How does a binder grip a surface where greasy side chains lie among charges, polar groups and exposed backbone? That is the problem at this site on ribonuclease VapC from Clostridia, and the binder facing it is a nanobody. Every structure here is a computer model, and every effect on binding is predicted from those models rather than measured.

Target: MAFLIDTCVLIDHLTGRLPSDASTWLEQVVTSGMAATSVIVYHELLFGARTEKARAAVEELLQAWSILPVDRQVARRAAEIRRDQAAQGRTLGMADCLIAATAELKGLKVVTANVEDFPSVEVVFPGGPAGGSSR

Starting nanobody: QVQLVESGGGLVQAGGSLRLSCAASGSISSINIMGWYRQAPGKQRELVAAISSDGITNYADSVKGRFTISRDNAKNTVYLQMNSLKPGDTAVYYCNLAMLAGGRGSYYWGQGTQVTVSS

Structure prediction before any mutation:
């Protein structure tokens, strides 16, 4: 596994809002066995899916994915990240810190549209306004 | 524009070894995955092995311990060392490149190289 895929990217992929070349890249990452996500991302996808049909689509999408757990080591590292960023004046949410800690401990790059939410790890921007405006 | 050229296929006896090479020409982004897929007659194309630009590898269960994927980033070349070959490894082997640059994804396939493992 080389990439941890964030919630925003998976939502855009599921709803057809991810640019077609980025969606194709993501599919190849999955096919090559290089994709993972976090149990935090899984929770966010299921919570955002308002119907049983939408939740089933999430389960079908993630059927072949590695869904990485949050254990004691991840939780401890996430608390350190959160504290360190707060000392620098940045208030990060617990979910982002848990995702960042998961990626750091597994040596993964976070694939996200919200690059500013992951200042402590290497991030990959899959599409959209990368240094310019694009919608 | 990227082109992928496979080489190193051929006929080998069971238990033998082959080394495949795939050279990528053109502009290759720093965020990429190169890999080997294979297709036997009457079967769907399946992953054999993949390697990221950072050297992270993944193998199909059927080849673990026998095959080794590696890459030379300076030459944009990926290699597949195939040891302890079995007749069931007989297939056309295809090189694949998936890359992401500036928020744009692209992917490429080679034309394939035949590997035939005789009993």
């Amino acid at each position: 596994m080389a990439f941890l895929i964030d919630t925003c990217v998976l939502i855009d992929h599921l709803t057809g809002r991810l640019p077609s070349d980025a969606s194709t890249w993501l599919e190849q990452v999955v096919t090559s066995g290089m994709a993972a996500t976090s149990v935090i991302v899984y929770h966010e996808l299921l919570f955002g899916a308002r119907t049983e049909k939408a939740r089933a689509a999430v389960e079908e999408l993630l059927q072949a994915w590695s869904i990485l757990p949050v254990d004691r080591q991840v939780a401890r590292r996430a608390a350190e990240i959160r504290r360190d960023q707060a000392a620098q004046g940045r208030t990060l949410g617990m979910a982002d810190c848990l995702i960042a800690a998961t990626a750091e401990l597994k040596g993964l790059k976070v694939v996200t549209a919200n690059v500013e939410d992951f200042p402590s790890v290497e991030v990959v921007f899959p599409g959209g306004p990368a240094g310019g405006s694009s919608r | 524009q990227v082109q992928l050229v496979e080489s190193g296929g051929g006929l080998v006896q069971a238990g033998g070894s082959l080394r495949l090479s795939c050279a990528a020409s053109g502009s290759i982004s720093s965020i990429n995955i190169m890999g080997w897929y294979r297709q036997a007659p009457g079967k769907q194309r399946e992953l054999v092995a993949a390697i990221s630009s950072d050297g992270i590898t993944n193998y199909a269960d059927s080849v673990k311990g026998r095959f080794t994927i590696s890459r030379d980033n300076a030459k944009n070349t990926v290699y597949l060392q195939m040891n302890s070959l079995k007749p069931g490894d007989t297939a056309v082997y295809y090189c694949n490149l998936a890359m992401l640059a500036g928020g744009r994804g692209s992917y490429y396939w080679g034309q394939g190289t035949q590997v035939t493992v005789s009993s």

Numbering runs sequentially along each chain, not by an antibody scheme. Each mutant is built on and compared with the best design so far, called the reference.

## Mutant 1: I56V and G105R

Ile56 in CDR2 rests against the target's Met1 and Ala2, while Gly105 in CDR3 grazes target Asp21, Ala22 and Trp25. Do I56V and G105R weaken or strengthen predicted binding?

Result: They strengthen it, and this mutant becomes the reference. Val56 keeps the same partners and Arg105 finds no lasting one. Nearby, binder Gly103 and Ser106 gain hydrogen bonds to target Asp21, and binder Leu100 reaches target Ala22. CDR3 may be settling differently, though neither mutation can be credited alone.

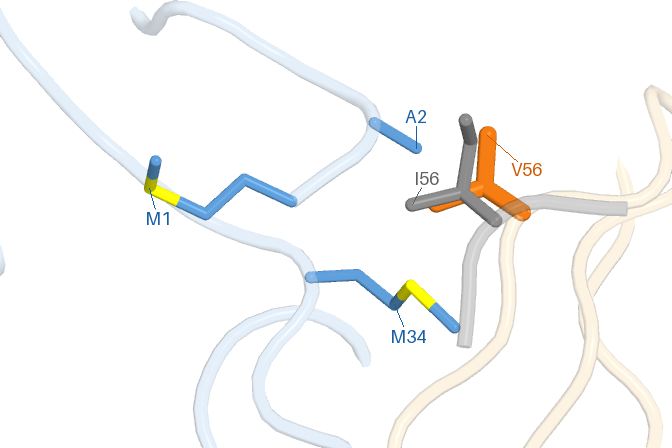
I56V beside target Met1, Ala2 and Met34, with the old side chain gray, the new one orange and target residues blue. The close-ups each come from a single predicted structure, whose polar contacts are dashed; the discussion ignores those that don't recur across predictions.

## Mutant 2: Y107S

Tyr107 in CDR3 lies against Thr24 and Gln28 on a target helix. Is Y107S expected to bind more strongly than the reference, or more weakly?

Result: More strongly, so it is kept. Ser107 hardly reaches those residues, but binder Tyr37 now hydrogen-bonds to target Gln28, and binder Asn96 also meets it. Removing the ring plausibly lets these neighbors approach the helix.

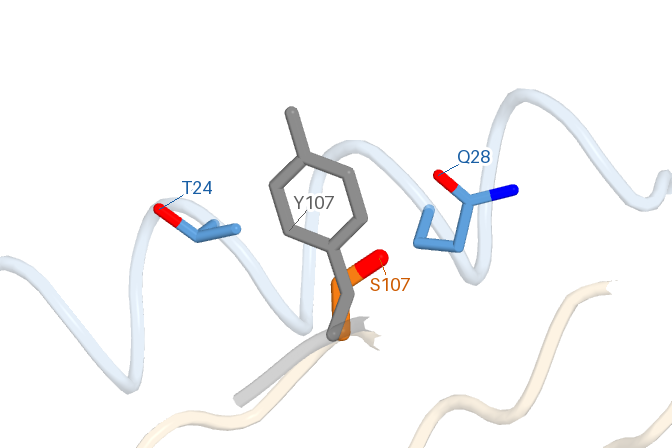
Y107S with target Thr24 and Gln28.

## Mutant 3: N96Y and A101F

In CDR3, Asn96 hydrogen-bonds to target Gln28, while Ala101 has no consistent partner. Is N96Y with A101F a gain, a loss or neutral for predicted binding?

Result: A large loss, and the reference stands. The model cannot place the nanobody reliably, so no contacts explain it. The added rings may simply be too bulky together.

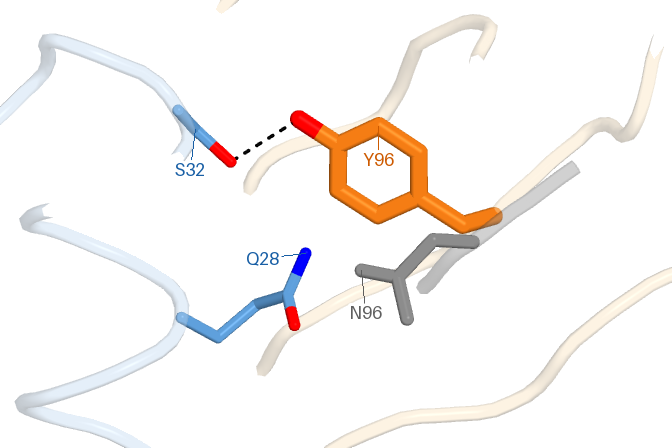
N96Y with target Gln28 and Ser32.

## Mutant 4: G102Y and S107V

Binder Gly102 skims target Asp21 and the loop from Gly127 to Pro129; binder Ser107 skims target Thr24 and Gln28. Do G102Y and S107V weaken or strengthen modelled binding?

Result: They strengthen it, and both enter the reference. Tyr102 lies against target Phe125 and Gly127, hydrogen-bonds to the Phe125 backbone, and uses its own backbone to bond to Asp21. Val107 fits against Thr24 and Gln28. Either or both may help by filling loosely occupied space.

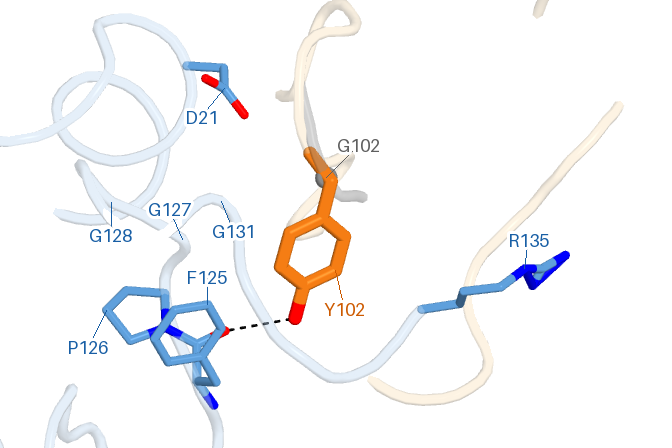
G102Y with target Asp21 and the loop around Phe125 and Gly127.

## Mutant 5: I51P

Ile51 in CDR2 only brushes target Met34. Should I51P make a stronger or a weaker predicted binder?

Result: A far weaker one, with no dependable placement, so Ile51 stays. Proline restricts the backbone and lacks an amide hydrogen, so it probably disturbs the strand supporting CDR2.

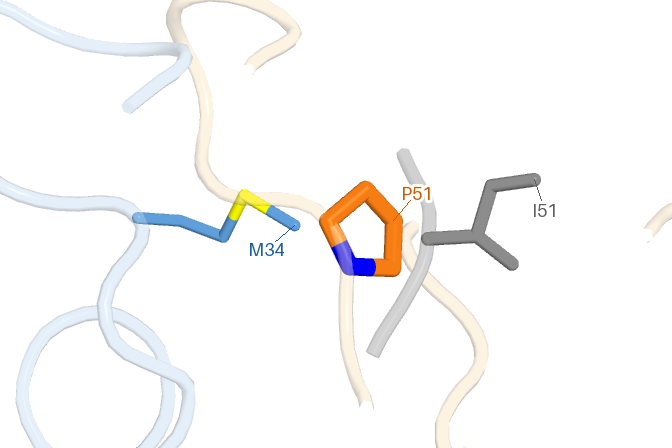
I51P laid onto the reference pose, near target Met34.

## Mutant 6: S52N and N58F

In CDR2, Ser52 lightly meets target Ala2 and Met34, and Asn58 hydrogen-bonds to the backbone of target Ser32. Would you label S52N with N58F a predicted gain, loss or neutral?

Result: A large loss, and neither is kept. No convincing complex emerges. Phenylalanine cannot make asparagine's side-chain hydrogen bond, which may matter, but crowding by Asn52 is also possible.

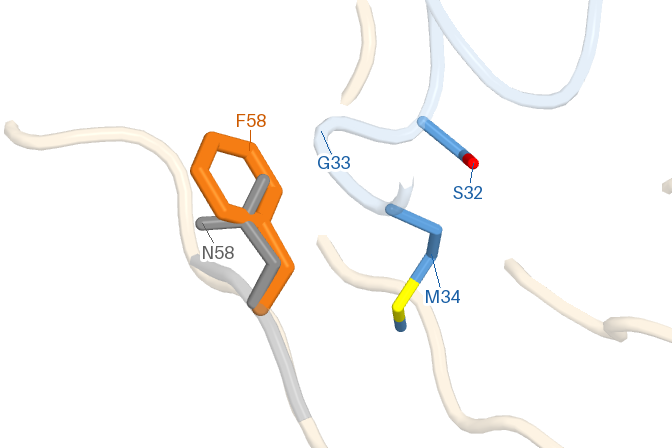
N58F laid onto the reference pose, near target Ser32, Gly33 and Met34.

## Mutant 7: N96Y and A98V

Binder Asn96 and Ala98 both sit against target Gln28, the asparagine also hydrogen-bonding to it. Do N96Y and A98V weaken or strengthen computed binding?

Result: They weaken it, and the reference stays. Tyr96 hydrogen-bonds to target Ser32 instead, and Val98 reaches target Trp25. However, binder Ala50 loses its packing against Ser32, as does binder Tyr102 against target Phe125. The extra bulk may shift the whole binding face.

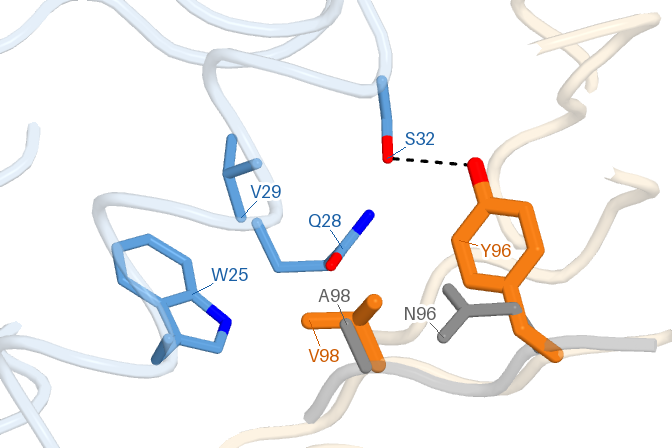
A98V and N96Y with target Trp25, Gln28, Val29 and Ser32.

## Mutant 8: I31Y and L100Q

Ile31 in CDR1 contacts target Phe3 and Lys109. Leu100 in CDR3 nestles among target Ala22, Trp25 and Pro126. With I31Y and L100Q, is the nanobody predicted to be a stronger binder or a weaker one?

Result: A much weaker one, so both are dropped. Tyr31 retains the same partners. Gln100 still touches Trp25 but hydrogen-bonds to the target's Phe125 backbone, while binder Tyr102 loses Phe125. New backbone bonds to target Gly127 do not compensate. A polar amide probably suits leucine's greasy niche poorly, although Tyr31 may share the blame.

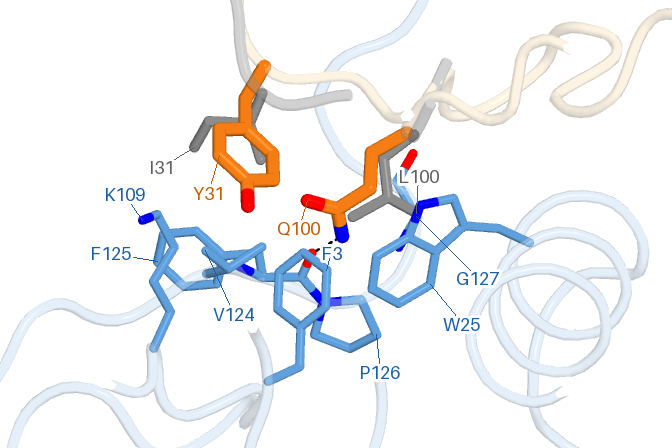
L100Q and I31Y with target residues including Phe3, Trp25, Lys109 and Phe125.

## Mutant 9: M99E

Met99 in CDR3 makes only glancing contact with target Trp25. Is M99E a gain, a loss or neutral for modelled binding?

Result: A loss, so Met99 remains. The Glu99 backbone hydrogen-bonds to Trp25, but binder Tyr102 and Gly103 lose their backbone bonds to target Asp21. The new negative charge may displace the loop from that acidic residue.

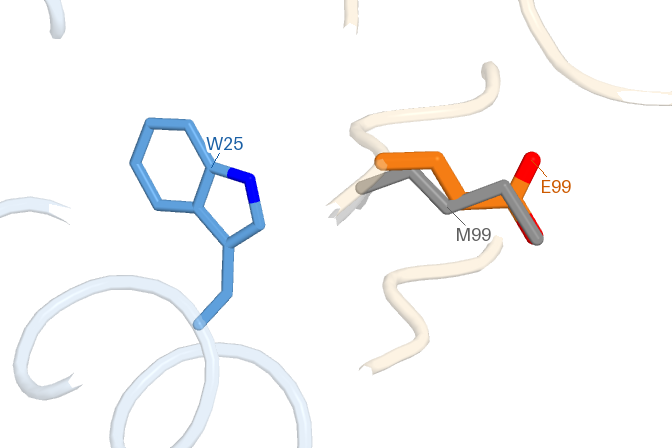
M99E beside target Trp25.

## Mutant 10: L100R and Y102N

Binder Leu100 occupies the patch around target Trp25, while binder Tyr102 spans target Asp21, Phe125 and Gly127. Do L100R and Y102N weaken or strengthen predicted binding?

Result: They weaken it greatly and are discarded. The model finds no trustworthy arrangement to inspect. Putting charge into a nonpolar patch while removing an aromatic ring is a plausible cause.

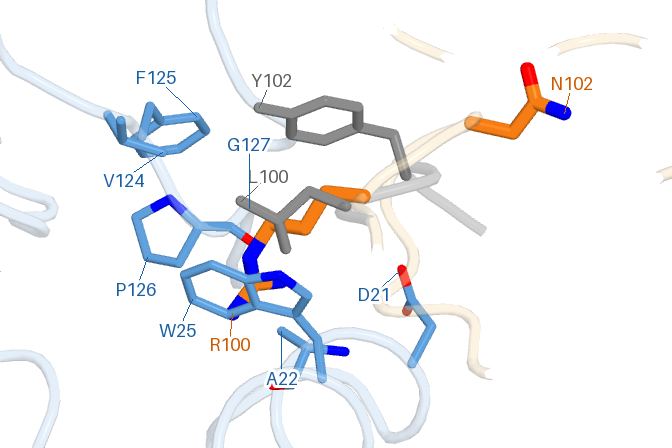
L100R and Y102N laid onto the reference pose, near target Asp21, Trp25, Phe125 and Pro126.

## Mutant 11: Y102W and G103R

Binder Tyr102 and Gly103 both bond to target Asp21 through their backbones, and the tyrosine also holds target Phe125. Do Y102W and G103R give a stronger or a weaker binder in the model?

Result: A weaker one, leaving the reference unchanged. Trp102 moves to target Gly128 and Pro129, Arg103 has no stable contact, and both positions lose their hydrogen bonds. The turn may need glycine's flexibility, tyrosine's fit, or both.

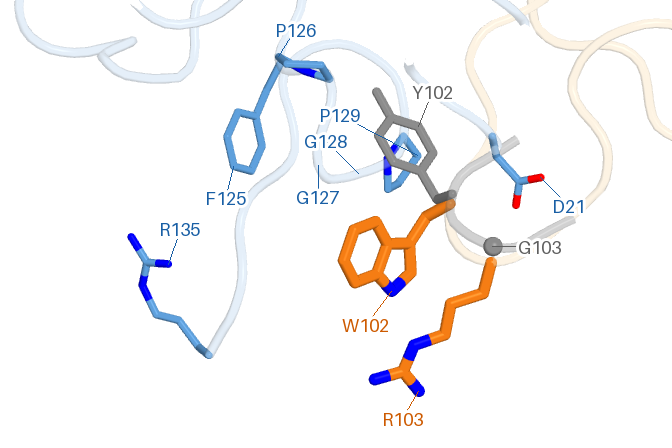
Y102W and G103R with target Asp21 and the loop from Phe125 to Pro129.

## Mutant 12: V56L and S106R

Binder Val56 touches target Met1, and binder Ser106 hydrogen-bonds to the backbone at target Asp21 and Trp25. Is V56L with S106R a predicted gain, loss or neutral?

Result: A loss, and neither carries forward. Leu56 shifts to target Ala2. Arg106 forms a salt bridge with Asp21 and bonds to the target's Pro126 backbone, yet binder Tyr102 and Gly103 let go of Asp21. The salt bridge may displace more useful bonds.

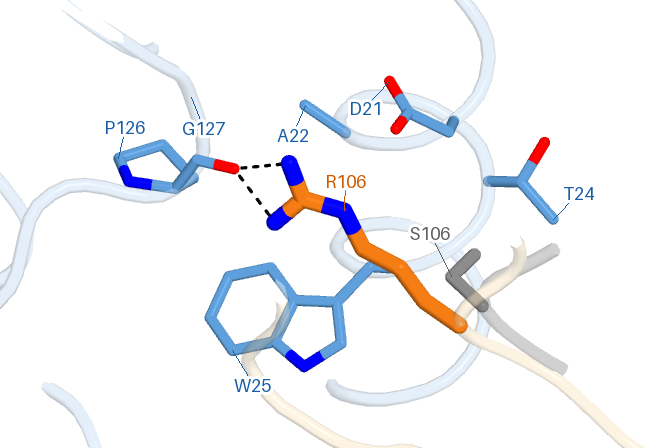
S106R with target residues including Asp21, Ala22, Trp25 and Pro126.

## Mutant 13: R104L

Arg104 in CDR3 scarcely reaches target Asp21. Does R104L weaken or strengthen computed binding?

Result: Neither; it holds about steady, and the reference keeps Arg104. Leu104 is just as marginal a contact, suggesting that the charge here contributes little.

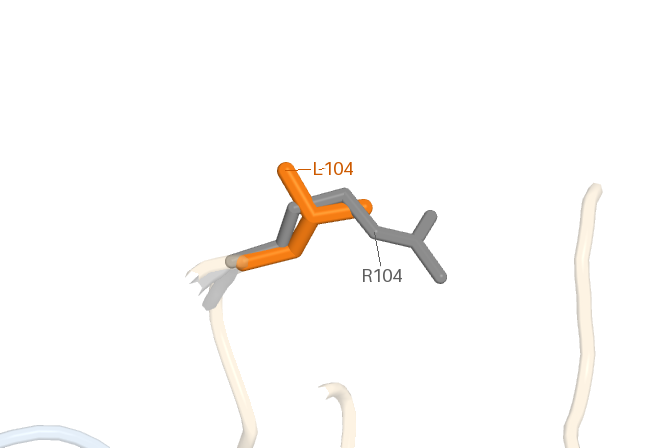
R104L, with no target residue close enough to draw.

## Mutant 14: Y102G and V107D

Binder Tyr102 leans on target Phe125 and Gly127, and binder Val107 on target Thr24 and Gln28. Are Y102G and V107D expected to make a stronger binder or a weaker one?

Result: A weaker one, so the reference holds. Gly102 makes a backbone bond to Gly127 but loses Phe125 and target Asp21. Asp107 keeps valine's partners, while binder Asn96 loses its packing against Gln28. The missing ring and a partly buried charge could each be costly.

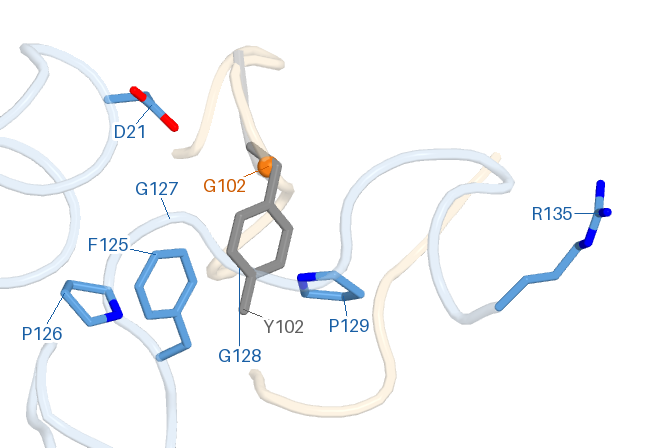
Y102G with target Asp21 and the loop from Phe125 to Pro129.

## Mutant 15: N96M

Binder Asn96 both touches and hydrogen-bonds to target Gln28. Would you call N96M a gain, a loss or neutral for predicted binding?

Result: Roughly neutral, and Asn96 stays. Met96 contacts Gln28 without the hydrogen bond. Target Ser32 gains hydrogen bonds from binder Tyr37 but loses contact with binder Ala50, so the changes may cancel.

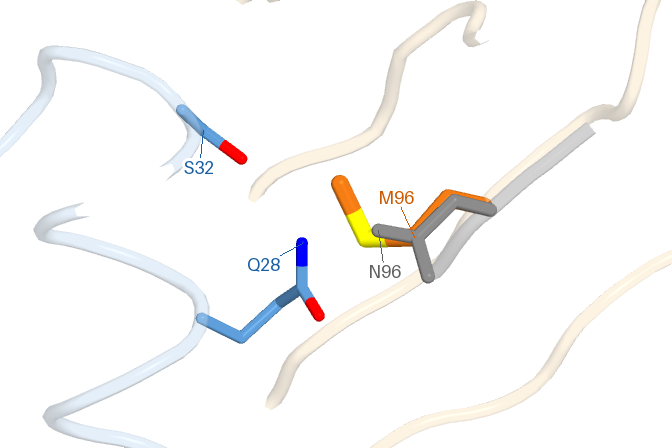
N96M with target Gln28 and Ser32.

## What this target wants

The best design is mutant 4, carrying I56V, G102Y, G105R and Y107V relative to the start. It is predicted to bind far better than the starting nanobody, with a confidently modelled interface.

Final nanobody: QVQLVESGGGLVQAGGSLRLSCAASGSISSINIMGWYRQAPGKQRELVAAISSDGVTNYADSVKGRFTISRDNAKNTVYLQMNSLKPGDTAVYYCNLAMLAYGRRSVYWGQGTQVTVSS

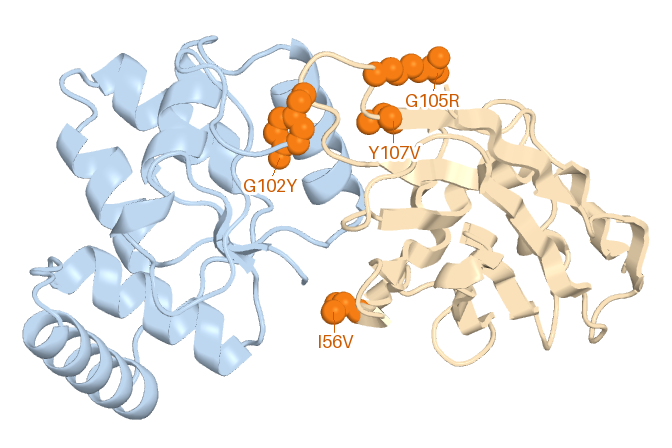
The final complex, with the target pale blue, the binder pale orange and side chains that differ from the start as orange spheres.

The predictions favor nonpolar side chains on the greasy patches: binder Leu100 against target Trp25 and Pro126, and binder Ile31 and Ile33 around target Phe3. Along the target helix bearing Thr24 and Gln28, they favor compact binder residues, Ala98 and Val107, with asparagine or methionine at 96.

Polar contacts complete the favored interface. Binder Tyr102 holds target Phe125, while its backbone joins binder Gly103 and Ser106 around target Asp21. Binder Tyr37, Asn58 and Asp54 pair with target Gln28, Ser32 and Lys109, respectively, though none is tested alone.

The predictions disfavor proline at binder position 51 and glutamate at 99. Paired mutations also caution against polar residues at 100 and aromatic rings at 58 or 96. Above all, they favor judging a new contact by what it displaces, especially the CDR3 backbone bonds to target Asp21.